Student: What surface of the target does this nanobody cover?

Tutor: A largely hydrophobic patch of helices, loops and neighboring strands on the replication protein A 14 kDa subunit from Odonata. All structures and outcomes here come from computation, not experiment.

Student: The target sequence is: MEPSFRINGSLLPRYGGQRVIVLGKVSNRDPNGMGFEMISSDNTSVSVKLGEPLQEILDGIVEVHGVGMGRNVMKCDNFLAFPPEFTHNFDMAAYNEAVILINTEKTYWRPE

The starting nanobody, our first template, is: EVQLVESGGGLVQAGGSLRLSCVASGITSRLLMMAWYRQPPGNERDWVATIIARKINYADSVKGRFTVSRDNAKNTLYLQMNSLEPEDTATYYCWDWLRHIWGQGTLVTVSS

Structure prediction before any mutation:
Amino acid sequence: MEPSFRINGSLLPRYGGQRVIVLGKVSNRDPNGMGFEMISSDNTSVSVKLGEPLQEILDGIVEVHGVGMGRNVMKCDNFLAFPPEFTHNFDMAAYNEAVILINTEKTYWRPE
Amino acid sequence: EVQLVESGGGLVQAGGSLRLSCVASGITSRLLMMAWYRQPPGNERDWVATIIARKINYADSVKGRFTVSRDNAKNTLYLQMNSLEPEDTATYYCWDWLRHIWGQGTLVTVSS
């Protein structure tokens, strides 16, 4: 199994064809349910493409696992939505700092 | 295979102190994004504190009384609780944000 790179939106264009994990706050949902947009941890907009229509109303913070498609776009293989009680105090800026550390200190974190 | 085990809970008089530990097993990288939550009897689980990389954030109700620290060499997260009040009575849980796992909890009872 290929390792997944935990990244933010500004890094995403470098990961075309590669497995990535991107966390963001949902900002817009496509009318047909086949995708959504989210604001990643560095305030970069990410367009998420789904293989099938959303089965639920998606809001708040999500963690998307999938494949980079170039530019600010990724294909979603699966995502994790966090309950609001877990995320109302979520420090997105601190999360972005953690992402930077993961991508600059290879011994700091092991790929999933 | 990754498990979180809390310890250090017990019965304490108001004004007293306790130190909770959350030991992570099966982890080979640093504890990068962790949190403490608590569930008072008969109530919902409440956020207490979050540590992400080097940044620590506290709920207003515990700020100044509780201190979070982390020892990555021991894979352990700590919660030092001072000036305890009966309202601090709860089961305390640690949460790993990146791995999406909870510990089983440790009960803290503060008597008046």
């Amino acid at each position: 199994m290929e390792p997944s790179f935990r990244i933010n939106g500004s890094l995403l264009p470098r990961y075309g064809g590669q497995r990535v994990i991107v966390l963001g706050k949902v900002s817009n949902r496509d009318p047909n349910g086949m995708g959504f947009e989210m604001i990643s941890s560095d305030n970069t907009s990410v367009s998420v493409k789904l293989g099938e229509p959303l089965q639920e109303i998606l809001d708040g913070i999500v963690e998307v696992h999938g494949v980079g498609m170039g530019r600010n776009v990724m294909k979603c293989d699966n995502f994790l939505a966090f309950p609001p009680e877990f995320t109302h105090n979520f420090d997105m800026a601190a999360y972005n700092e953690a992402v930077i550390l993961i991508n600059t200190e290879k011994t700091y974190w092991r790929p999933e | 295979e990754v498990q979180l085990v809390e310890s250090g809970g017990g019965l304490v008089q108001a004004g007293g102190s306790l130190r909770l530990s959350c030991v992570a097993s099966g982890i080979t990288s640093r504890l990068l994004m962790m949190a403490w939550y608590r569930q008072p009897p008969g109530n919902e689980r409440d956020w207490v504190a979050t540590i992400i990389a080097r940044k620590i954030n506290y709920a207003d109700s515990v700020k100044g009384r509780f201190t979070v620290s982390r020892d990555n060499a021991k894979n352990t997260l700590y919660l030092q609780m001072n000036s305890l009040e009966p309202e601090d009575t709860a089961t305390y849980y640690c949460w790993d944000w990146l791995r999406h796992i909870w510990g089983q909890g440790t009960l803290v009872t503060v008597s008046s």

Numbering is sequential along each chain, and every mutation is in the nanobody. What does tyrosine in place of Leu98, in CDR3, do?

Tutor: It is predicted to be neutral. Leucine rests against target Arg6 and Trp109. Tyrosine trades Trp109 for Ile102 and adds a backbone hydrogen bond to Arg6, apparently an even exchange. The template stays.

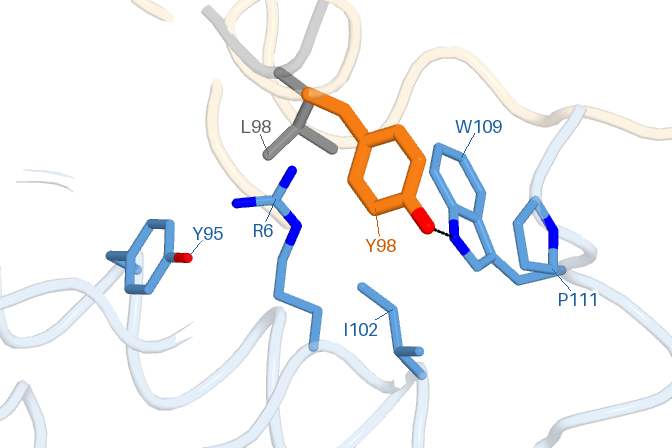
Tyrosine in place of Leu98 near target Arg6, Ile102 and Trp109, with the old side chain gray, the new orange and target residues blue. Only one of the repeated predictions is pictured each time, with dashes for its possible hydrogen bonds; only those that persist from model to model count as bonds in the text.

Student: And leucine in place of Met33, in CDR1, with asparagine in place of Leu98?

Tutor: Predicted affinity is essentially unchanged, so neither is kept. Leu33 preserves methionine's hydrophobic contacts with target Tyr95 and Ala98 but swaps Phe90 for Arg6, to which Asn98 hydrogen-bonds. The nanobody shifts, gaining a salt bridge to target Glu105 while its Tyr37 leaves target Phe86.

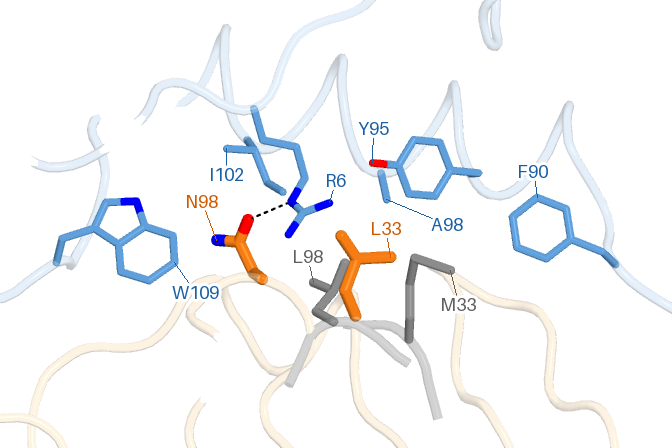
Leucine in place of Met33 and asparagine in place of Leu98, near target Arg6, Tyr95 and Trp109.

Student: Phenylalanine in place of Leu32, in CDR1, with tyrosine in place of Lys55, in CDR2?

Tutor: A large predicted loss. Leu32 sits against target Ala98, Ile102 and Tyr108, and Lys55 against Ala94. The mutant has no reliable placement; either ring might crowd the helix.

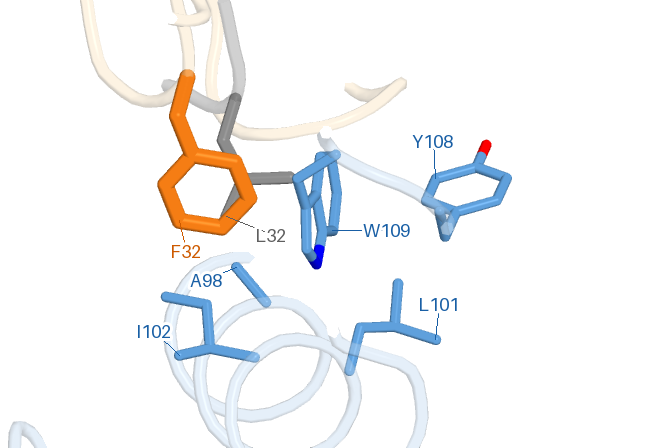
Phenylalanine in place of Leu32, near target Ala98, Ile102 and Tyr108.

Student: What about asparagine in place of Leu98 alone?

Tutor: That is predicted to be deleterious. It hydrogen-bonds to target Arg6 but gives up Trp109, and the shifted nanobody loses its Arg30 contact with target Tyr108. Polar bonds seem not to repay the lost packing. Alongside Leu33, asparagine retains Trp109, perhaps explaining the difference.

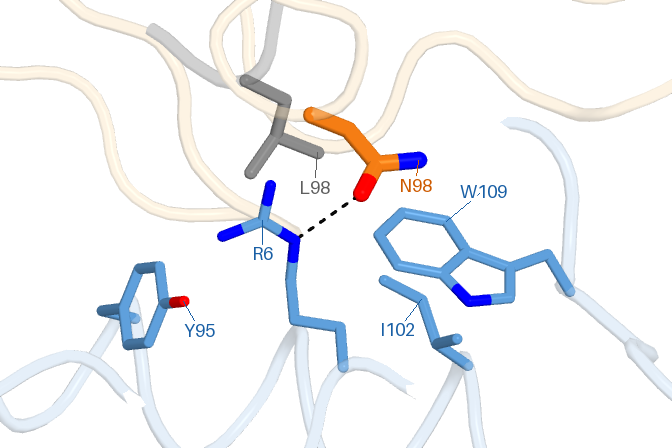
Asparagine in place of Leu98, near target Arg6 and Trp109.

Student: In CDR2, valine in place of Ala53 with threonine in place of Asn57?

Tutor: The pair is predicted to be neutral and is dropped. Alanine only grazes target Leu101, whereas valine packs against Glu97 and Ala98. Threonine forfeits asparagine's hydrogen bond to target Asp91, so the effects may cancel.

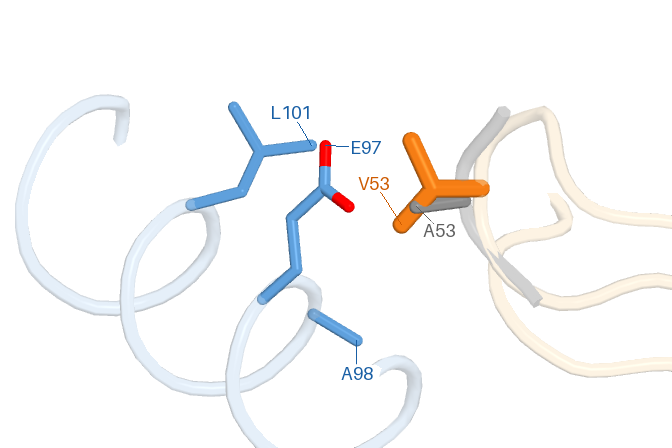
Valine in place of Ala53, near target Glu97, Ala98 and Leu101.

Student: In CDR1, glycine in place of Ser29 with arginine in place of Leu32?

Tutor: Predicted affinity decreases sharply, and no convincing complex emerges. Glycine removes the side chain touching target Trp109, while arginine brings charge toward hydrophobic Ala98 and Ile102. Either could be responsible.

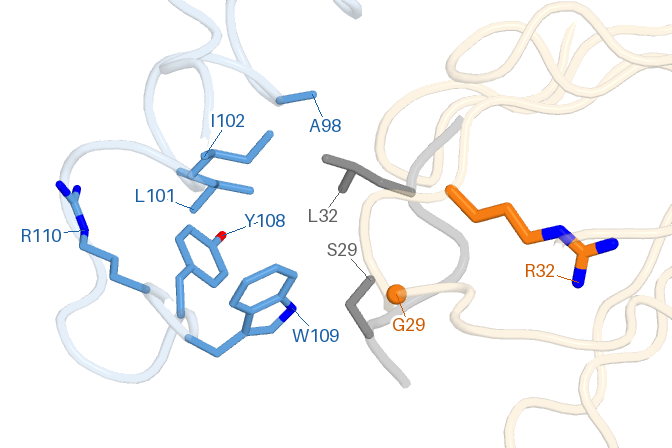
Arginine in place of Leu32 and glycine in place of Ser29, near target Ile102, Tyr108 and Trp109.

Student: Phenylalanine in place of Arg30 with aspartate in place of Leu32?

Tutor: These are predicted to destabilize the complex greatly, leaving its arrangement uncertain. Both original residues lean on target Tyr108. Burying a carboxylate there could be costly, but so could losing arginine.

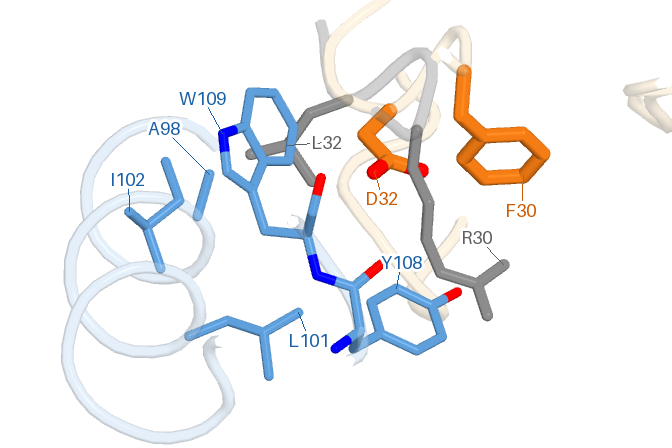
Aspartate in place of Leu32 and phenylalanine in place of Arg30, near target Ile102 and Tyr108.

Student: Phenylalanine in place of Ser29 with methionine in place of Lys55?

Tutor: The predicted loss is large. Phe29 gives up target Trp109 and only brushes Tyr108. Met55 touches target Asp91 and Ala94, but offers the aspartate no countercharge. The nanobody shifts and loses hydrogen bonds to target Phe86 and Asp91.

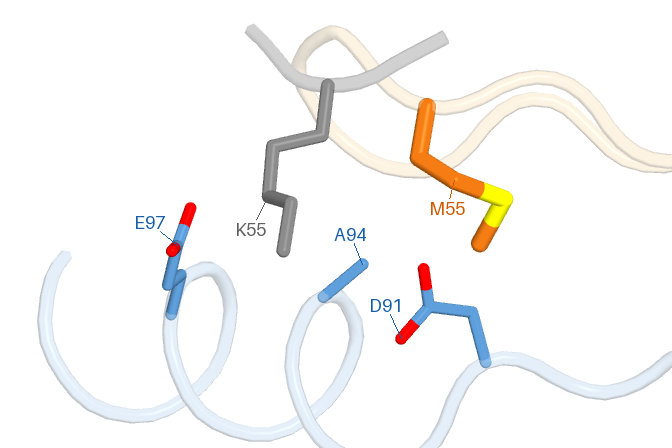
Methionine in place of Lys55, near target Asp91 and Ala94.

Student: Leucine in place of Ala53?

Tutor: A predicted gain, and this becomes the template. Leucine reaches target Glu97 and Ala98, probably covering helix surface that alanine leaves open. The nanobody shifts, bringing its framework Trp47 onto target Glu85 and Phe86. Those same two hydrogen bonds disappear here too, so they seem dispensable.

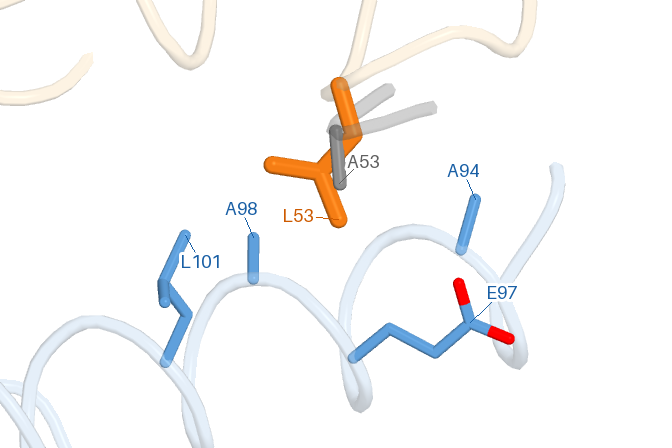
Leucine in place of Ala53, near target Glu97, Ala98 and Leu101.

Student: Tyrosine in place of Met33 with tryptophan in place of Arg99, in CDR3?

Tutor: That is predicted to be strongly deleterious. Met33 lies against target Tyr95 and Ala98, and Arg99 against Trp109. With both rings introduced, the nanobody finds no dependable position, possibly for lack of room.

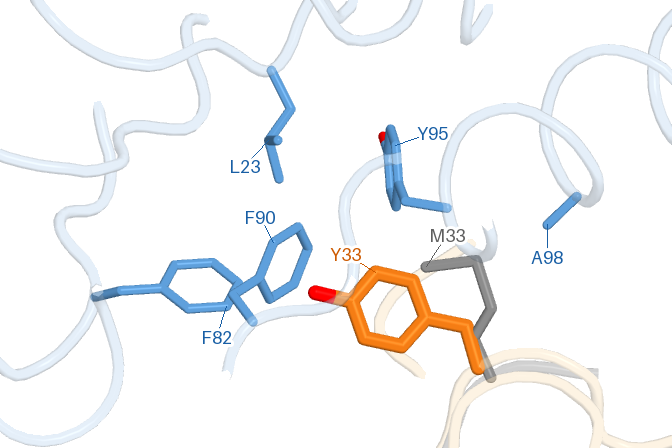
Tyrosine in place of Met33, near target Phe90, Tyr95 and Ala98.

Student: Phenylalanine in place of Met33 with glycine in place of Ala59, in CDR2?

Tutor: Predicted affinity decreases steeply, without a trustworthy structure. Ala59 hardly reaches target Asn89, so I suspect the ring: position 33 tolerates leucine but neither aromatic. Still, glycine could loosen the backbone.

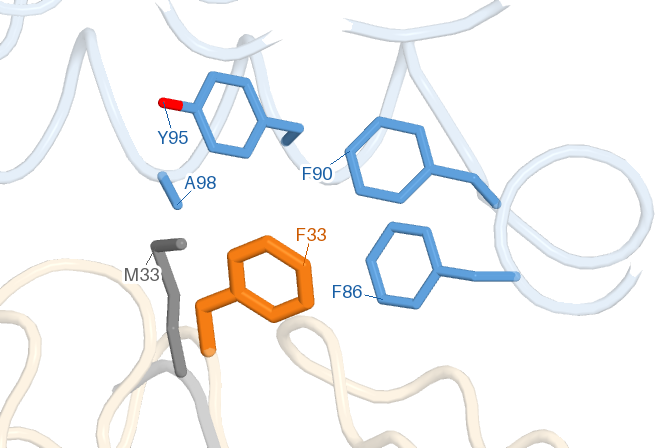
Phenylalanine in place of Met33, near target Phe90, Tyr95 and Ala98.

Student: Phenylalanine in place of Leu53?

Tutor: It is predicted to destabilize the complex severely. Leucine's fit against target Glu97 and Ala98 gives way to no credible placement. A rigid ring is probably too bulky this close to the helix.

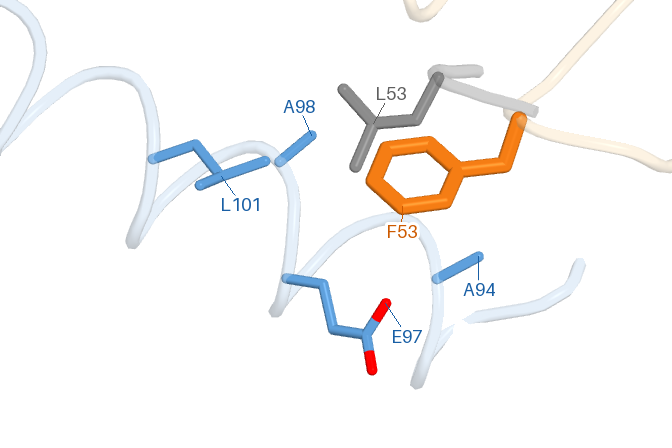
Phenylalanine in place of Leu53, near target Glu97, Ala98 and Leu101.

Student: Lysine in place of Arg99?

Tutor: The prediction is neutral, so arginine stays. Lysine keeps the charge but loses contact with target Trp109, while the nanobody's His100 gains a hydrogen bond to target Arg6, perhaps compensating.

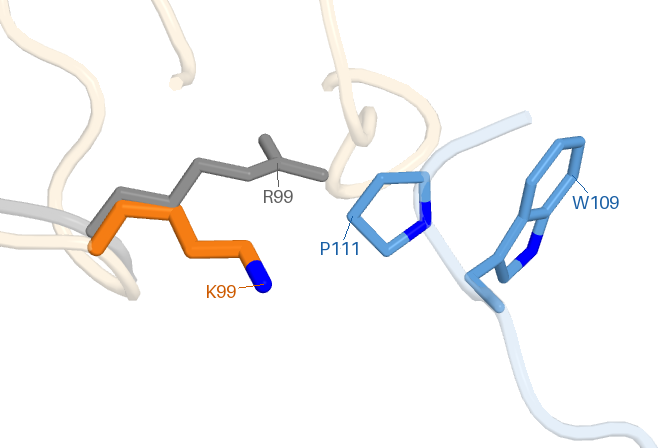
Lysine in place of Arg99, near target Trp109 and Pro111.

Student: Glycine in place of Leu53?

Tutor: Predicted affinity decreases. Without a side chain, the packing on target Glu97 and Ala98 vanishes. This position appears to prefer a medium-sized aliphatic residue, enough to reach the helix without crowding it.

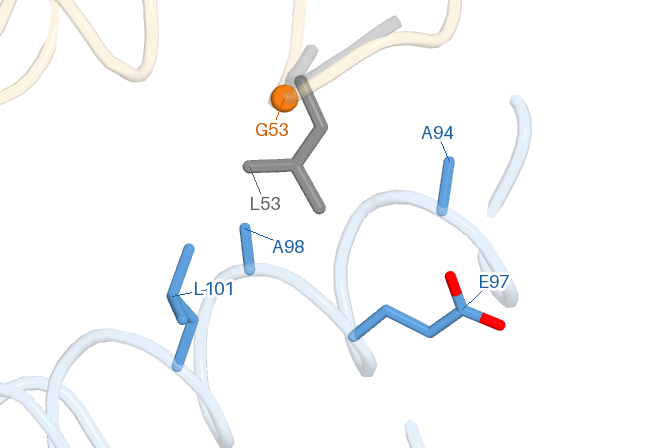
Glycine in place of Leu53, near target Glu97 and Ala98.

Student: Arginine in place of Lys55 with threonine in place of Asn57?

Tutor: Together they are predicted to be beneficial, and both enter the template. Arginine keeps lysine's contact with target Ala94 and adds a salt bridge to Asp91, plausibly through its longer reach. Threonine packs on target Asn89, which asparagine by now only skims. Their contributions cannot be separated.

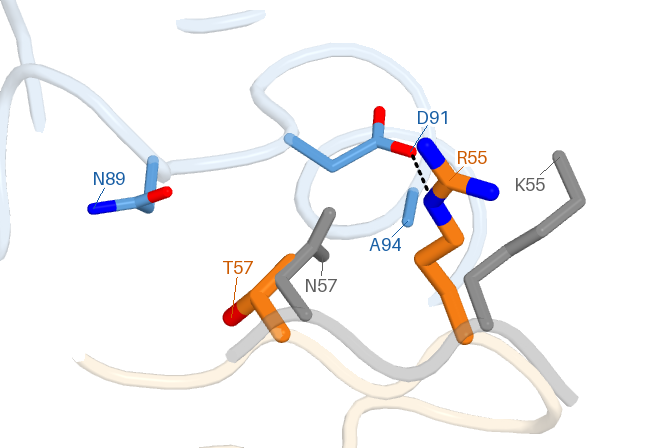
Arginine in place of Lys55 and threonine in place of Asn57, near target Asn89, Asp91 and Ala94.

Student: Serine in place of Arg30?

Tutor: This brings a large predicted loss. Arginine lies against target Tyr108, which short serine scarcely reaches. The nanobody's Trp95 and Trp97 also lose some contacts, suggesting that Arg30 helps seat the wider interface.

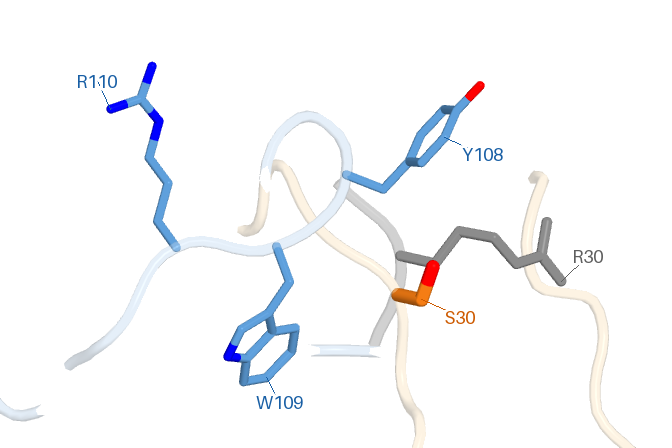
Serine in place of Arg30, near target Tyr108 and Trp109.

Student: Serine in place of Leu32 with tyrosine in place of His100, in CDR3?

Tutor: Predicted affinity increases, and the template takes both. Histidine touches only target His65; tyrosine hydrogen-bonds to Arg6, Glu63 and His65 and packs against Ile21 and Leu80. A ring with a polar tip suits that mixed surface. Serine surrenders leucine's contacts with target Leu101, Tyr108 and Trp109, so tyrosine is the likelier contributor, though neither is tested alone.

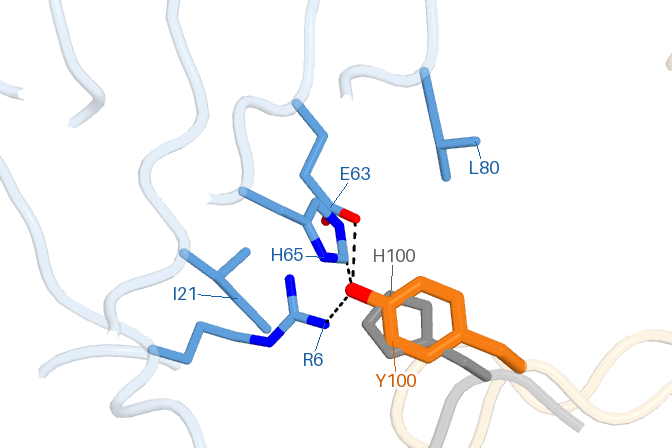
Tyrosine in place of His100, near target Arg6, Ile21, Glu63, His65 and Leu80.

Student: Serine in place of Thr57 with leucine in place of Trp97, in CDR3?

Tutor: They are predicted to be highly deleterious. Tryptophan nestles among target Leu23, Phe82, Phe86, Phe90 and Tyr95 and hydrogen-bonds to Glu63; leucine merely grazes Arg6 and Phe86. Serine keeps target Asn89 and hydrogen-bonds to its backbone, so the emptied pocket is the probable cause.

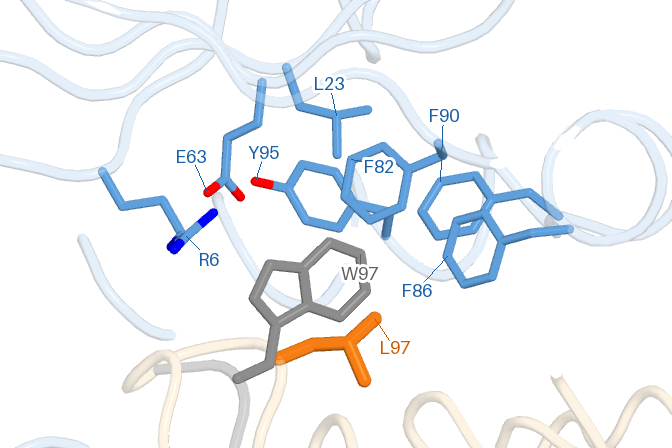
Leucine in place of Trp97, near target Leu23, Glu63, Phe82, Phe86, Phe90 and Tyr95.

Student: Which design is best overall?

Tutor: The template carrying Ser32, Leu53, Arg55, Thr57 and Tyr100, a large predicted gain over the start: EVQLVESGGGLVQAGGSLRLSCVASGITSRLSMMAWYRQPPGNERDWVATIILRRITYADSVKGRFTVSRDNAKNTLYLQMNSLEPEDTATYYCWDWLRYIWGQGTLVTVSS

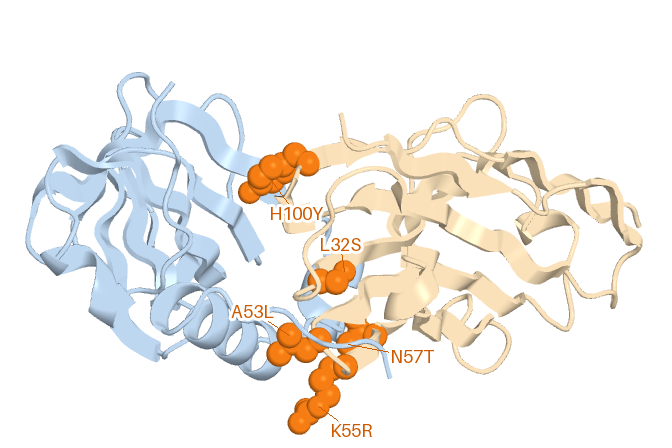
The final complex, with the target pale blue, the nanobody pale orange and side chains differing from the start as orange spheres.

Student: So what does this target want from a binder?

Tutor: The predictions favor tryptophan at nanobody position 97 for the aromatic pocket, and tyrosine at 100 for the strands and Arg6. Along the target's helix they favor aliphatic side chains, methionine at 33 and leucine at 53. Arginines suit the edges, 30 against target Tyr108 and 55 paired with Asp91, with Thr57 beside target Asn89. Position 98 seems best served by leucine or tyrosine.

They disfavor shrinking Arg30, and glycine or phenylalanine at 53. On evidence from paired mutations only, also avoid shrinking Trp97, rings at 33, and bulky or charged residues at 32, where small serine is tolerated.